Designing a minibinder against tRNA-guanine(15) transglycosylase

Our target is tRNA-guanine(15) transglycosylase from Sulfuracidifex, possibly just one domain of it.

Target sequence: MREFLTPPERPSKFDLNYIKGIAEYQFGHVASNLLFQKNSFFIRRSINTQKIREVLTDSYELFLVLRAQTSLFSLTTVSARVLLDGLQRPRFRVVVMNSVKDYIKVGQNVFCKHIISADPGIRSGDEAIVVDEEDELIGVGRAKVSGLEMNQIRRGMAVSMKRGVIRDED

Starting binder: MRELTERERERFEALKARIAEYREYVEEAEAQGGPETEEQRRVRENLRDLQRRLERDFGDYLN

Predicted starting complex, target first:
Amino acid sequence: MREFLTPPERPSKFDLNYIKGIAEYQFGHVASNLLFQKNSFFIRRSINTQKIREVLTDSYELFLVLRAQTSLFSLTTVSARVLLDGLQRPRFRVVVMNSVKDYIKVGQNVFCKHIISADPGIRSGDEAIVVDEEDELIGVGRAKVSGLEMNQIRRGMAVSMKRGVIRDED
Amino acid sequence: MRELTERERERFEALKARIAEYREYVEEAEAQGGPETEEQRRVRENLRDLQRRLERDFGDYLN
Repeated sequence: MREFLTPPERPSKFDLNYIKGIAEYQFGHVASNLLFQKNSFFIRRSINTQKIREVLTDSYELFLVLRAQTSLFSLTTVSARVLLDGLQRPRFRVVVMNSVKDYIKVGQNVFCKHIISADPGIRSGDEAIVVDEEDELIGVGRAKVSGLEMNQIRRGMAVSMKRGVIRDED
Repeated sequence: MRELTERERERFEALKARIAEYREYVEEAEAQGGPETEEQRRVRENLRDLQRRLERDFGDYLN
């Protein structure tokens, strides 16, 4: 069930400062600068609360989602590509075996036994960028265990997938 | 109490810096007086949200 959102609007100076600040907190200074290096975005707000919920590119592609419960971003494949292009390995990455990548691309979750390596700085609940052995984007999801645990544990779910490159949905 | 990792320290300092920036804005707006504008209200609400996050995520490191 989707809440009612405003039409796209240009963010004010303070709106931009706020969302950049969230990204800086969540992903770090370099990542935030990469995400917001263009000066041109749209936002959509919750009609009920007036809080920012979506950040859109100039072509109205969904770029980031601001989660109501946590006030932290969910990545899309669009924003994940920006981060992959600008950040060196292993930052934010969960690297999976090529043998499972097509499965994950269509939305199946990542299990620890399928992981080759993961950014040890990832924490449970963080956004994770899932890539294949060639560092090609497969999708984005939420880490269920830390990156350190992903590197060591061979049982259980590691990433709950949210979006795959074949189909990018909310 | 364990030491924060480098990334945790970065998040902690970033959050504190943003809170300080918003607090300065709110204090300046209050010193000028007058009815609160919609933008001022949104900044105050954002400040409150950030303060709650600081306490939730880093409360053990505050005194």

Every structure and binding effect here is a computed prediction, and nothing has been measured.

We begin with binder Glu39 to Trp, in the second helix, where the glutamate rests against target Phe14. The way I see it, this is a large predicted loss for binding. The model finds no convincing complex. Pairing two aromatic rings sounds attractive, but tryptophan may be too bulky here. The starting design remains the incumbent, our best so far.

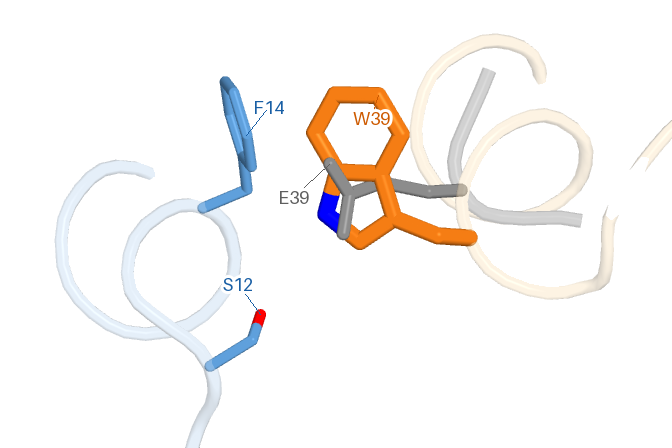
Glu39 to Trp beside target Ser12 and Phe14, with the old side chain in gray, the new one in orange and target residues in blue. Throughout, dashed lines are the polar contacts of just the one model drawn; a bond that most other predictions lack is treated as absent in the text.

Now take the same glutamate beside target Phe14 and change Glu39 to Asp. Following this mutation, the binder is predicted to bind more strongly. Aspartate keeps both the charge and the contact with Phe14, so the contacts don't explain the gain, though a shorter side chain may fit more comfortably. This variant becomes the incumbent.

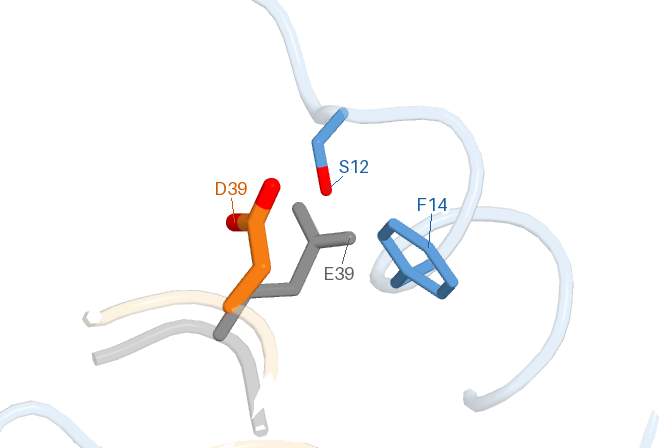
Glu39 to Asp beside target Ser12 and Phe14.

Next come Tyr22 to Asn, in the first helix, and Asn46 to Ile, in the second. Both original residues lie against target Tyr18, and Tyr22 also hydrogen-bonds to that residue's backbone and to target Asn17. So, variant versus incumbent: the variant is predicted to bind far more weakly. No reliable pose emerges. I suspect the missing tyrosine, but cannot separate the two mutations, and neither is kept.

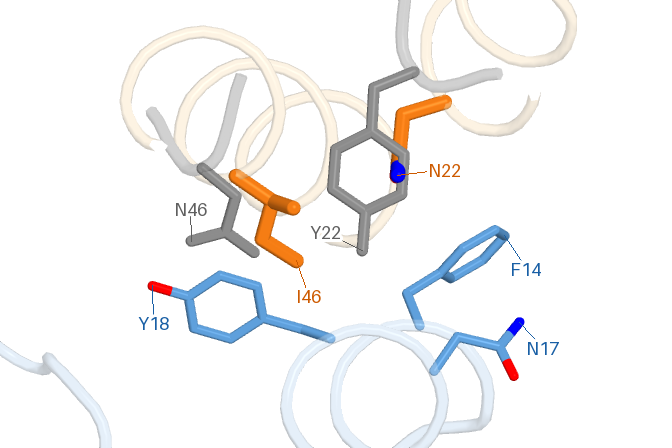
Tyr22 to Asn and Asn46 to Ile near target Phe14, Asn17 and Tyr18.

What about Asn46 to His alone, replacing the asparagine that touches target Tyr18? For the complex, this is predicted to be an affinity-reducing change. Histidine still touches Tyr18 and adds a hydrogen bond to target Asp15, but target Asn17 trades its hydrogen bond with binder Tyr22 for one with binder Glu21. Perhaps the larger side chain unsettles its neighbors. We keep Asn46.

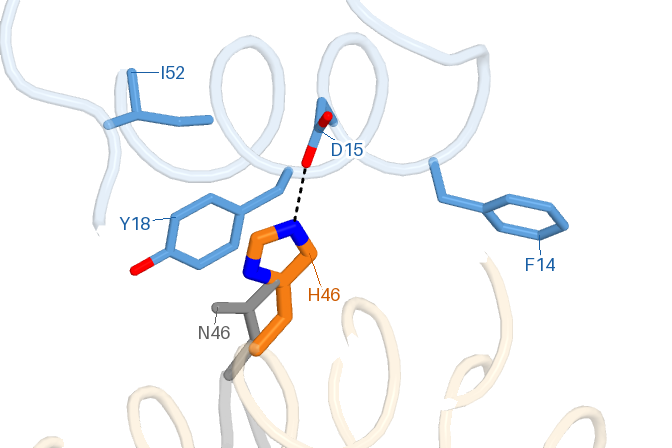
Asn46 to His among target Phe14, Asp15, Tyr18 and Ile52.

In the first helix, we try Arg11 to His. The arginine lies along target Tyr25 and hydrogen-bonds to the backbone of target Tyr25 and Gln26. Looking at this mutation, the computed verdict is strongly unfavorable. The binder has no dependable placement, plausibly because histidine cannot reach those backbone atoms. The incumbent stands.

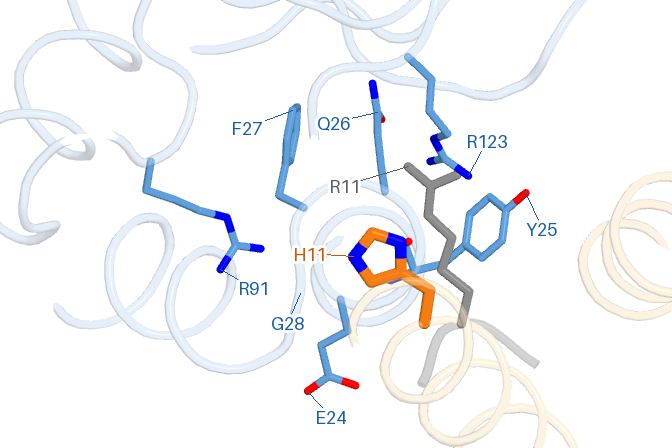
Arg11 to His near target Tyr25, Gln26 and Arg123.

Now we combine Arg7 to Lys with Asn46 to Val. Binder Arg7 forms a salt bridge with target Asp119, touches and hydrogen-bonds to the backbone of target Gly121, and sits near the like charge of target Arg91. Asn46 touches target Tyr18. I read this pair as a large loss in predicted binding. The complex is too uncertain to inspect. Lysine lacks arginine's broad hydrogen-bonding head, and branched valine may suit the helix or Tyr18 poorly. Either could be responsible, and both are dropped.

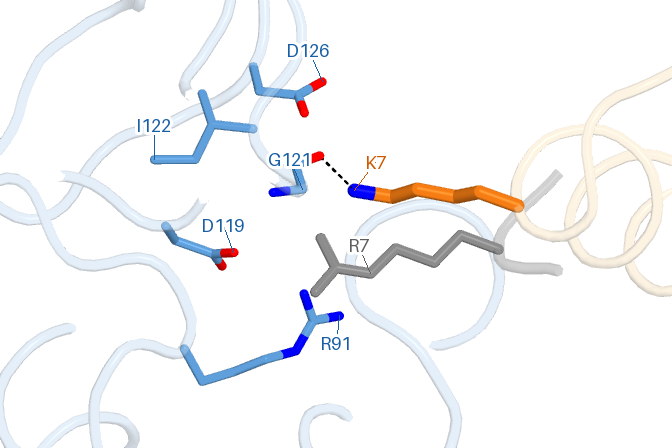
Arg7 to Lys near target Arg91, Asp119 and Gly121.

The next variant has Arg42 to Ala and Arg53 to Gln, both in the second helix. Arg42 sits near another positive charge, target Arg45. Arg53 packs against target Tyr25, Ser71 and Leu72 and hydrogen-bonds to the backbone of target Thr70 and Ser71. Following these mutations, the binder is expected to bind much more weakly. It has no trustworthy pose. Lost packing may outweigh any relief from charge repulsion, though I cannot assign the blame. The incumbent is unchanged.

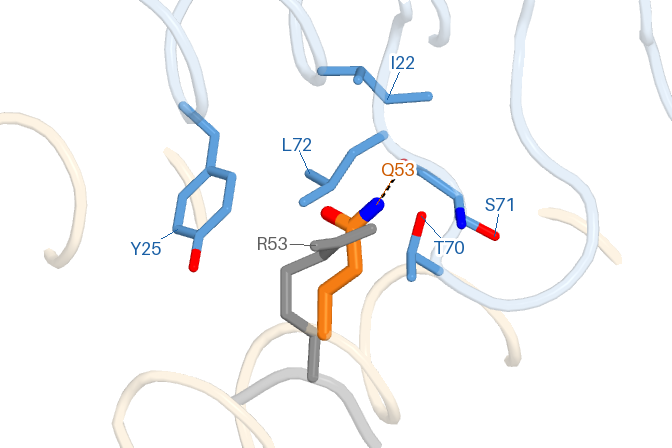
Arg53 to Gln near target Tyr25, Thr70, Ser71 and Leu72.

Consider Arg53 to Phe alone, at that same site between target Tyr25 and the stretch from Thr70 to Leu72. Against the incumbent, this variant is modelled as a far weaker binder. The ring keeps the packing partners but cannot make the backbone hydrogen bonds. Binder Asp49 gains a hydrogen bond to target Tyr18, while binder Phe58 loses touch with target Tyr25. A large, rigid ring may be the wrong shape here, and we leave it behind.

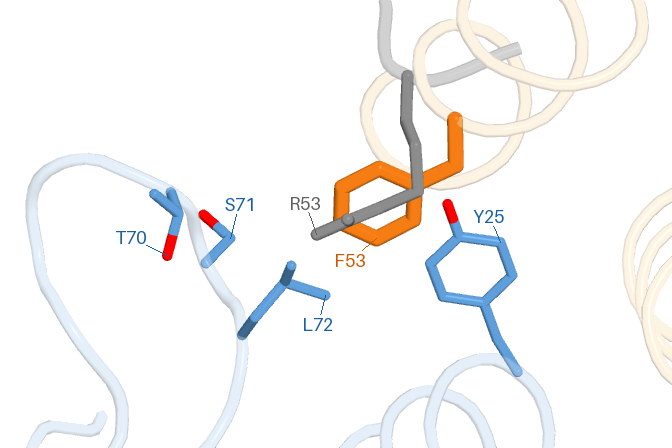
Arg53 to Phe beside target Tyr25, Thr70, Ser71 and Leu72.

With Tyr22 to Phe, we remove just the hydroxyl from the binder residue that hydrogen-bonds to target Asn17 and the backbone of target Tyr18. The change is predicted to reduce affinity sharply. The ring packs against both residues, but its hydrogen bonds disappear, as does the one from binder Arg18 to Asn17. New packing, of binder Arg11 against target Arg123 and binder Arg18 against target Gly21, apparently cannot compensate. I infer that the hydroxyl anchors a polar network, and Tyr22 stays.

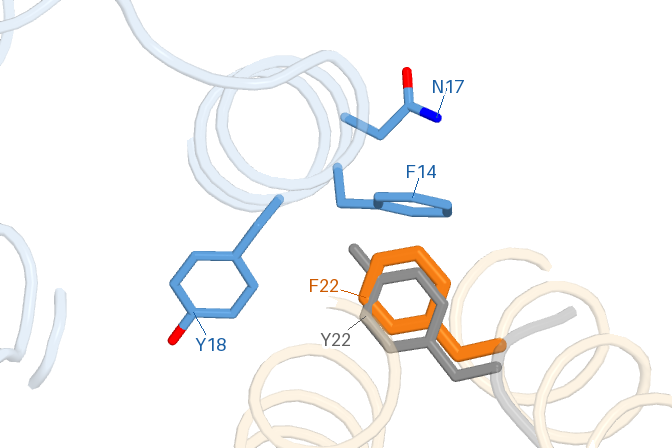
Tyr22 to Phe beside target Phe14, Asn17 and Tyr18.

We return to the arginine that lies along target Tyr25 and bonds to the nearby backbone, with Arg11 to Ile. The predicted verdict is heavily unfavorable. No credible complex appears. Isoleucine offers a greasy surface but no side-chain hydrogen bonds, so, together with histidine, it suggests that this position needs both reach and a donor. We retain Arg11.

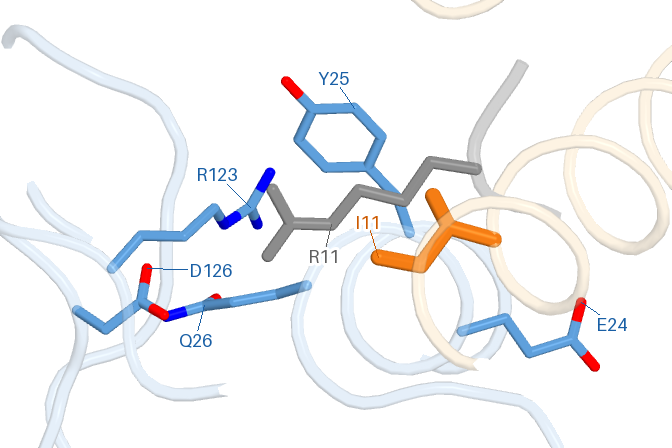
Arg11 to Ile near target Glu24, Tyr25 and Gln26.

Next are Leu15 to Asp and Arg18 to Glu, in the first helix. Leu15 packs against target Tyr25, while Arg18 hydrogen-bonds to target Asn17 and forms a salt bridge with target Glu24. As I see it, the computed result is a major loss for binding. The model cannot place the binder with confidence. Putting a charge in a hydrophobic contact could do that, as could facing Glu24 with another acid. Neither mutation goes forward.

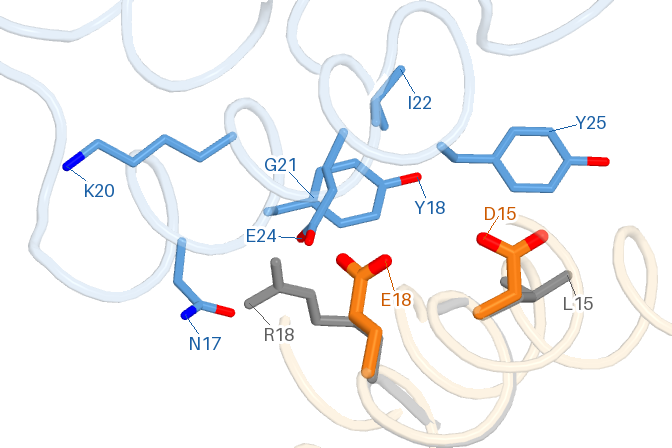
Arg18 to Glu and Leu15 to Asp near target Asn17, Glu24 and Tyr25, with the variant laid onto the earlier design's pose.

Now try Arg18 to Lys with Glu21 to Asp, preserving both charges. Binder Arg18 links target Asn17 and Glu24, whereas binder Glu21 only grazes Asn17. With this pair, predicted binding is far weaker. The pose is unresolved. Lysine may be unable to serve both partners, although the aspartate could also contribute. The incumbent holds.

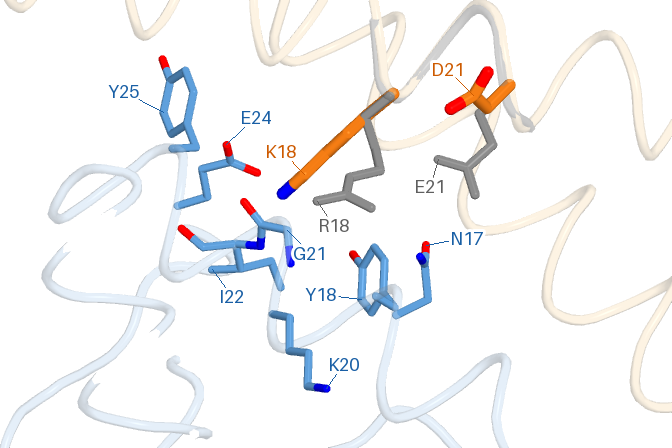
Arg18 to Lys and Glu21 to Asp near target Asn17 and Glu24, with the variant laid onto the earlier design's pose.

Then comes Tyr22 to Glu, again replacing the ring and hydroxyl that engage target Asn17 and Tyr18. Compared with the incumbent, the variant is expected to bind much more weakly. We get no reliable arrangement. Glutamate has no ring and normally cannot donate a hydrogen bond, which probably leaves it unable to do either job. It is set aside.

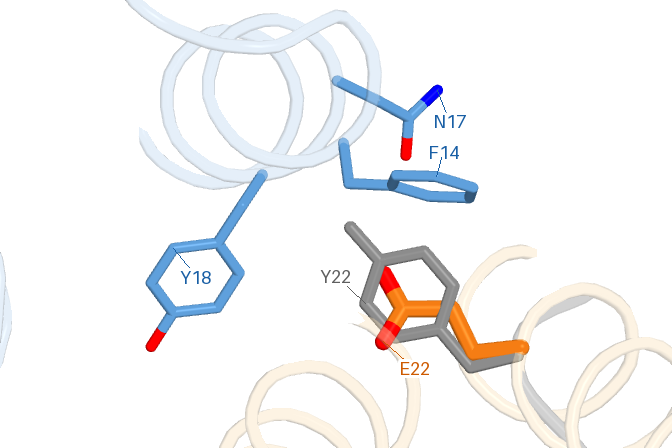
Tyr22 to Glu near target Phe14, Asn17 and Tyr18, with the variant laid onto the earlier design's pose.

Here we pair Tyr22 to His with Arg42 to His. The tyrosine engages target Asn17 and Tyr18, and the arginine is close to target Arg45. For the complex, this is modelled as a strongly affinity-reducing change. Its pose is uncertain. Histidine may be too short to stand in for tyrosine, consistent with the other replacements there, but this tells us little about position 42 alone. The pair is discarded.

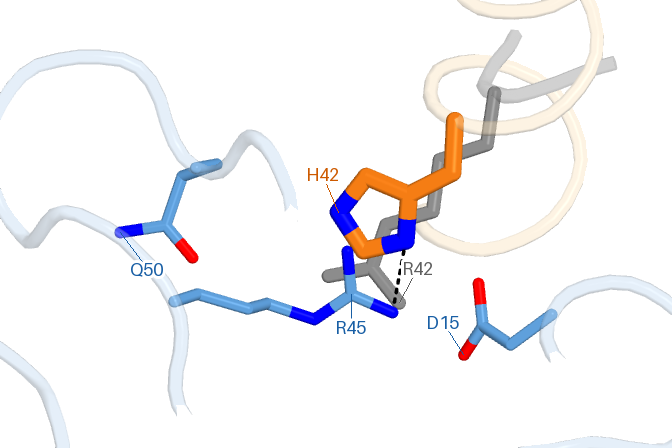
Arg42 to His near target Asp15, Arg45 and Gln50.

Now we take Ala14 to Leu, in the first helix, with Glu45 to Asn, in the second. Neither binder residue has a steady target contact in the incumbent. Looking at this pair, the computed verdict is strongly favorable. Leu14 packs against target Glu24 and Tyr25, while Asn45 still makes no steady contact. Elsewhere, binder Arg18 meets target Gly21, binder Arg52 approaches the like charge of target Lys51, and binder Arg53 loses its hydrogen bond to target Ser71. Leucine filling spare room is a plausible explanation, though it was never tested alone. Both mutations enter the new incumbent.

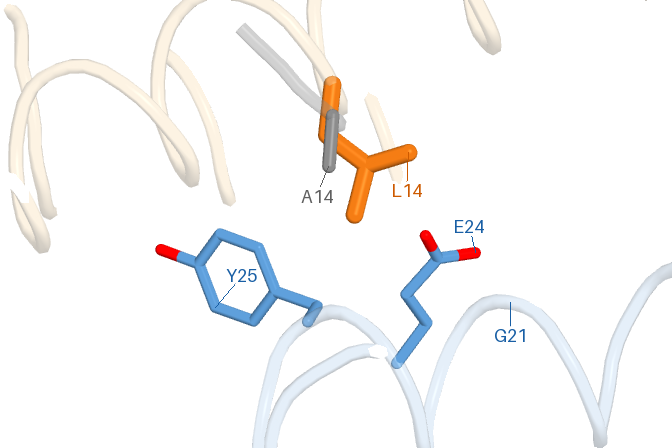
Ala14 to Leu beside target Gly21, Glu24 and Tyr25.

On that background, we try Arg42 to His with Arg53 to Ile. Arg42 now lies against target Arg45 and hydrogen-bonds to target Gln50. Arg53 packs against target Tyr25 and Leu72 and bonds to the backbone of target Thr70. The way I see it, this is a predicted gain for binding. His42 still touches Arg45, without the charge repulsion or the Gln50 bond, and Ile53 packs against Tyr25 and Ser71. Binder Arg56 takes over the Thr70 hydrogen bond, and binder Arg11 adds one to Tyr25. Reduced repulsion and compact packing may both help, and both mutations are kept.

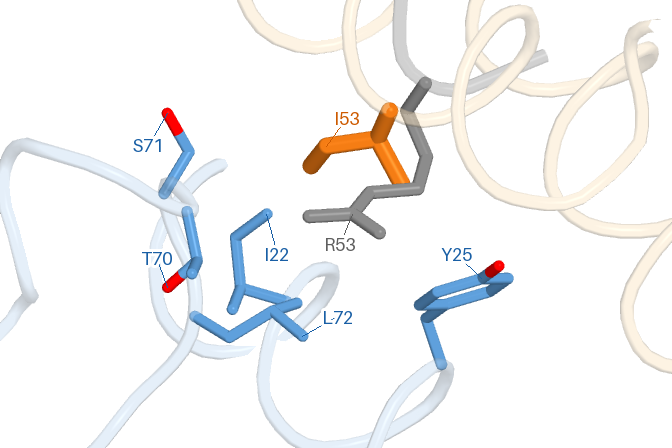
Arg53 to Ile beside target Tyr25, Thr70, Ser71 and Leu72.

That variant is the best overall, carrying Ala14 to Leu, Glu39 to Asp, Arg42 to His, Glu45 to Asn and Arg53 to Ile. It has a confidently modelled interface and is predicted to bind far better than the start.

Final binder: MRELTERERERFELLKARIAEYREYVEEAEAQGGPETEDQRHVRNNLRDLQRILERDFGDYLN

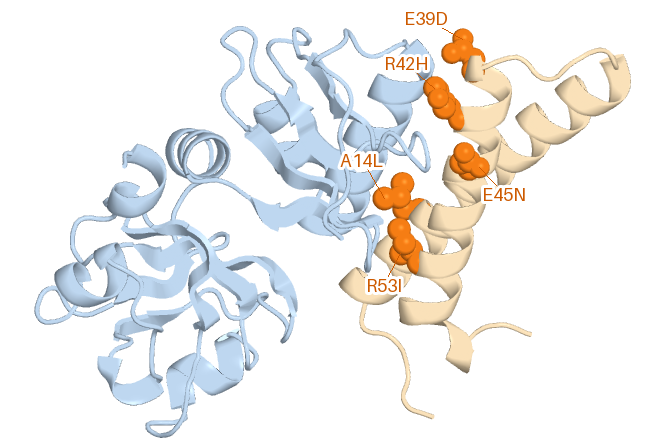
The whole final complex, with the target in pale blue, the binder in pale orange and side chains that differ from the start as orange spheres.

So what does this target want? The predictions favor surrounding its Tyr25 with nonpolar side chains, here binder Leu14, Leu15, Ile53 and Phe58, alongside hydrogen bonds from binder Arg11 and Asp57. At target Asn17 and Tyr18, they favor binder Tyr22, with both ring and hydroxyl, supported by Arg18, a small Asn46 and Leu50. At target Phe14, they favor a short Asp39 alongside binder Tyr25 and Val43. Around the edges, the best model has binder His42 against target Arg45, binder Asp49 paired with target Lys51, and binder Arg56 reaching the backbone of target Thr70.

The predictions argue against large aromatic rings at binder positions 39 and 53, histidine at 46, and replacing Arg11 or Tyr22. More tentatively, since these were only changed in pairs, they also discourage acids at 15 and 18 and lysine in place of Arg7 or Arg18.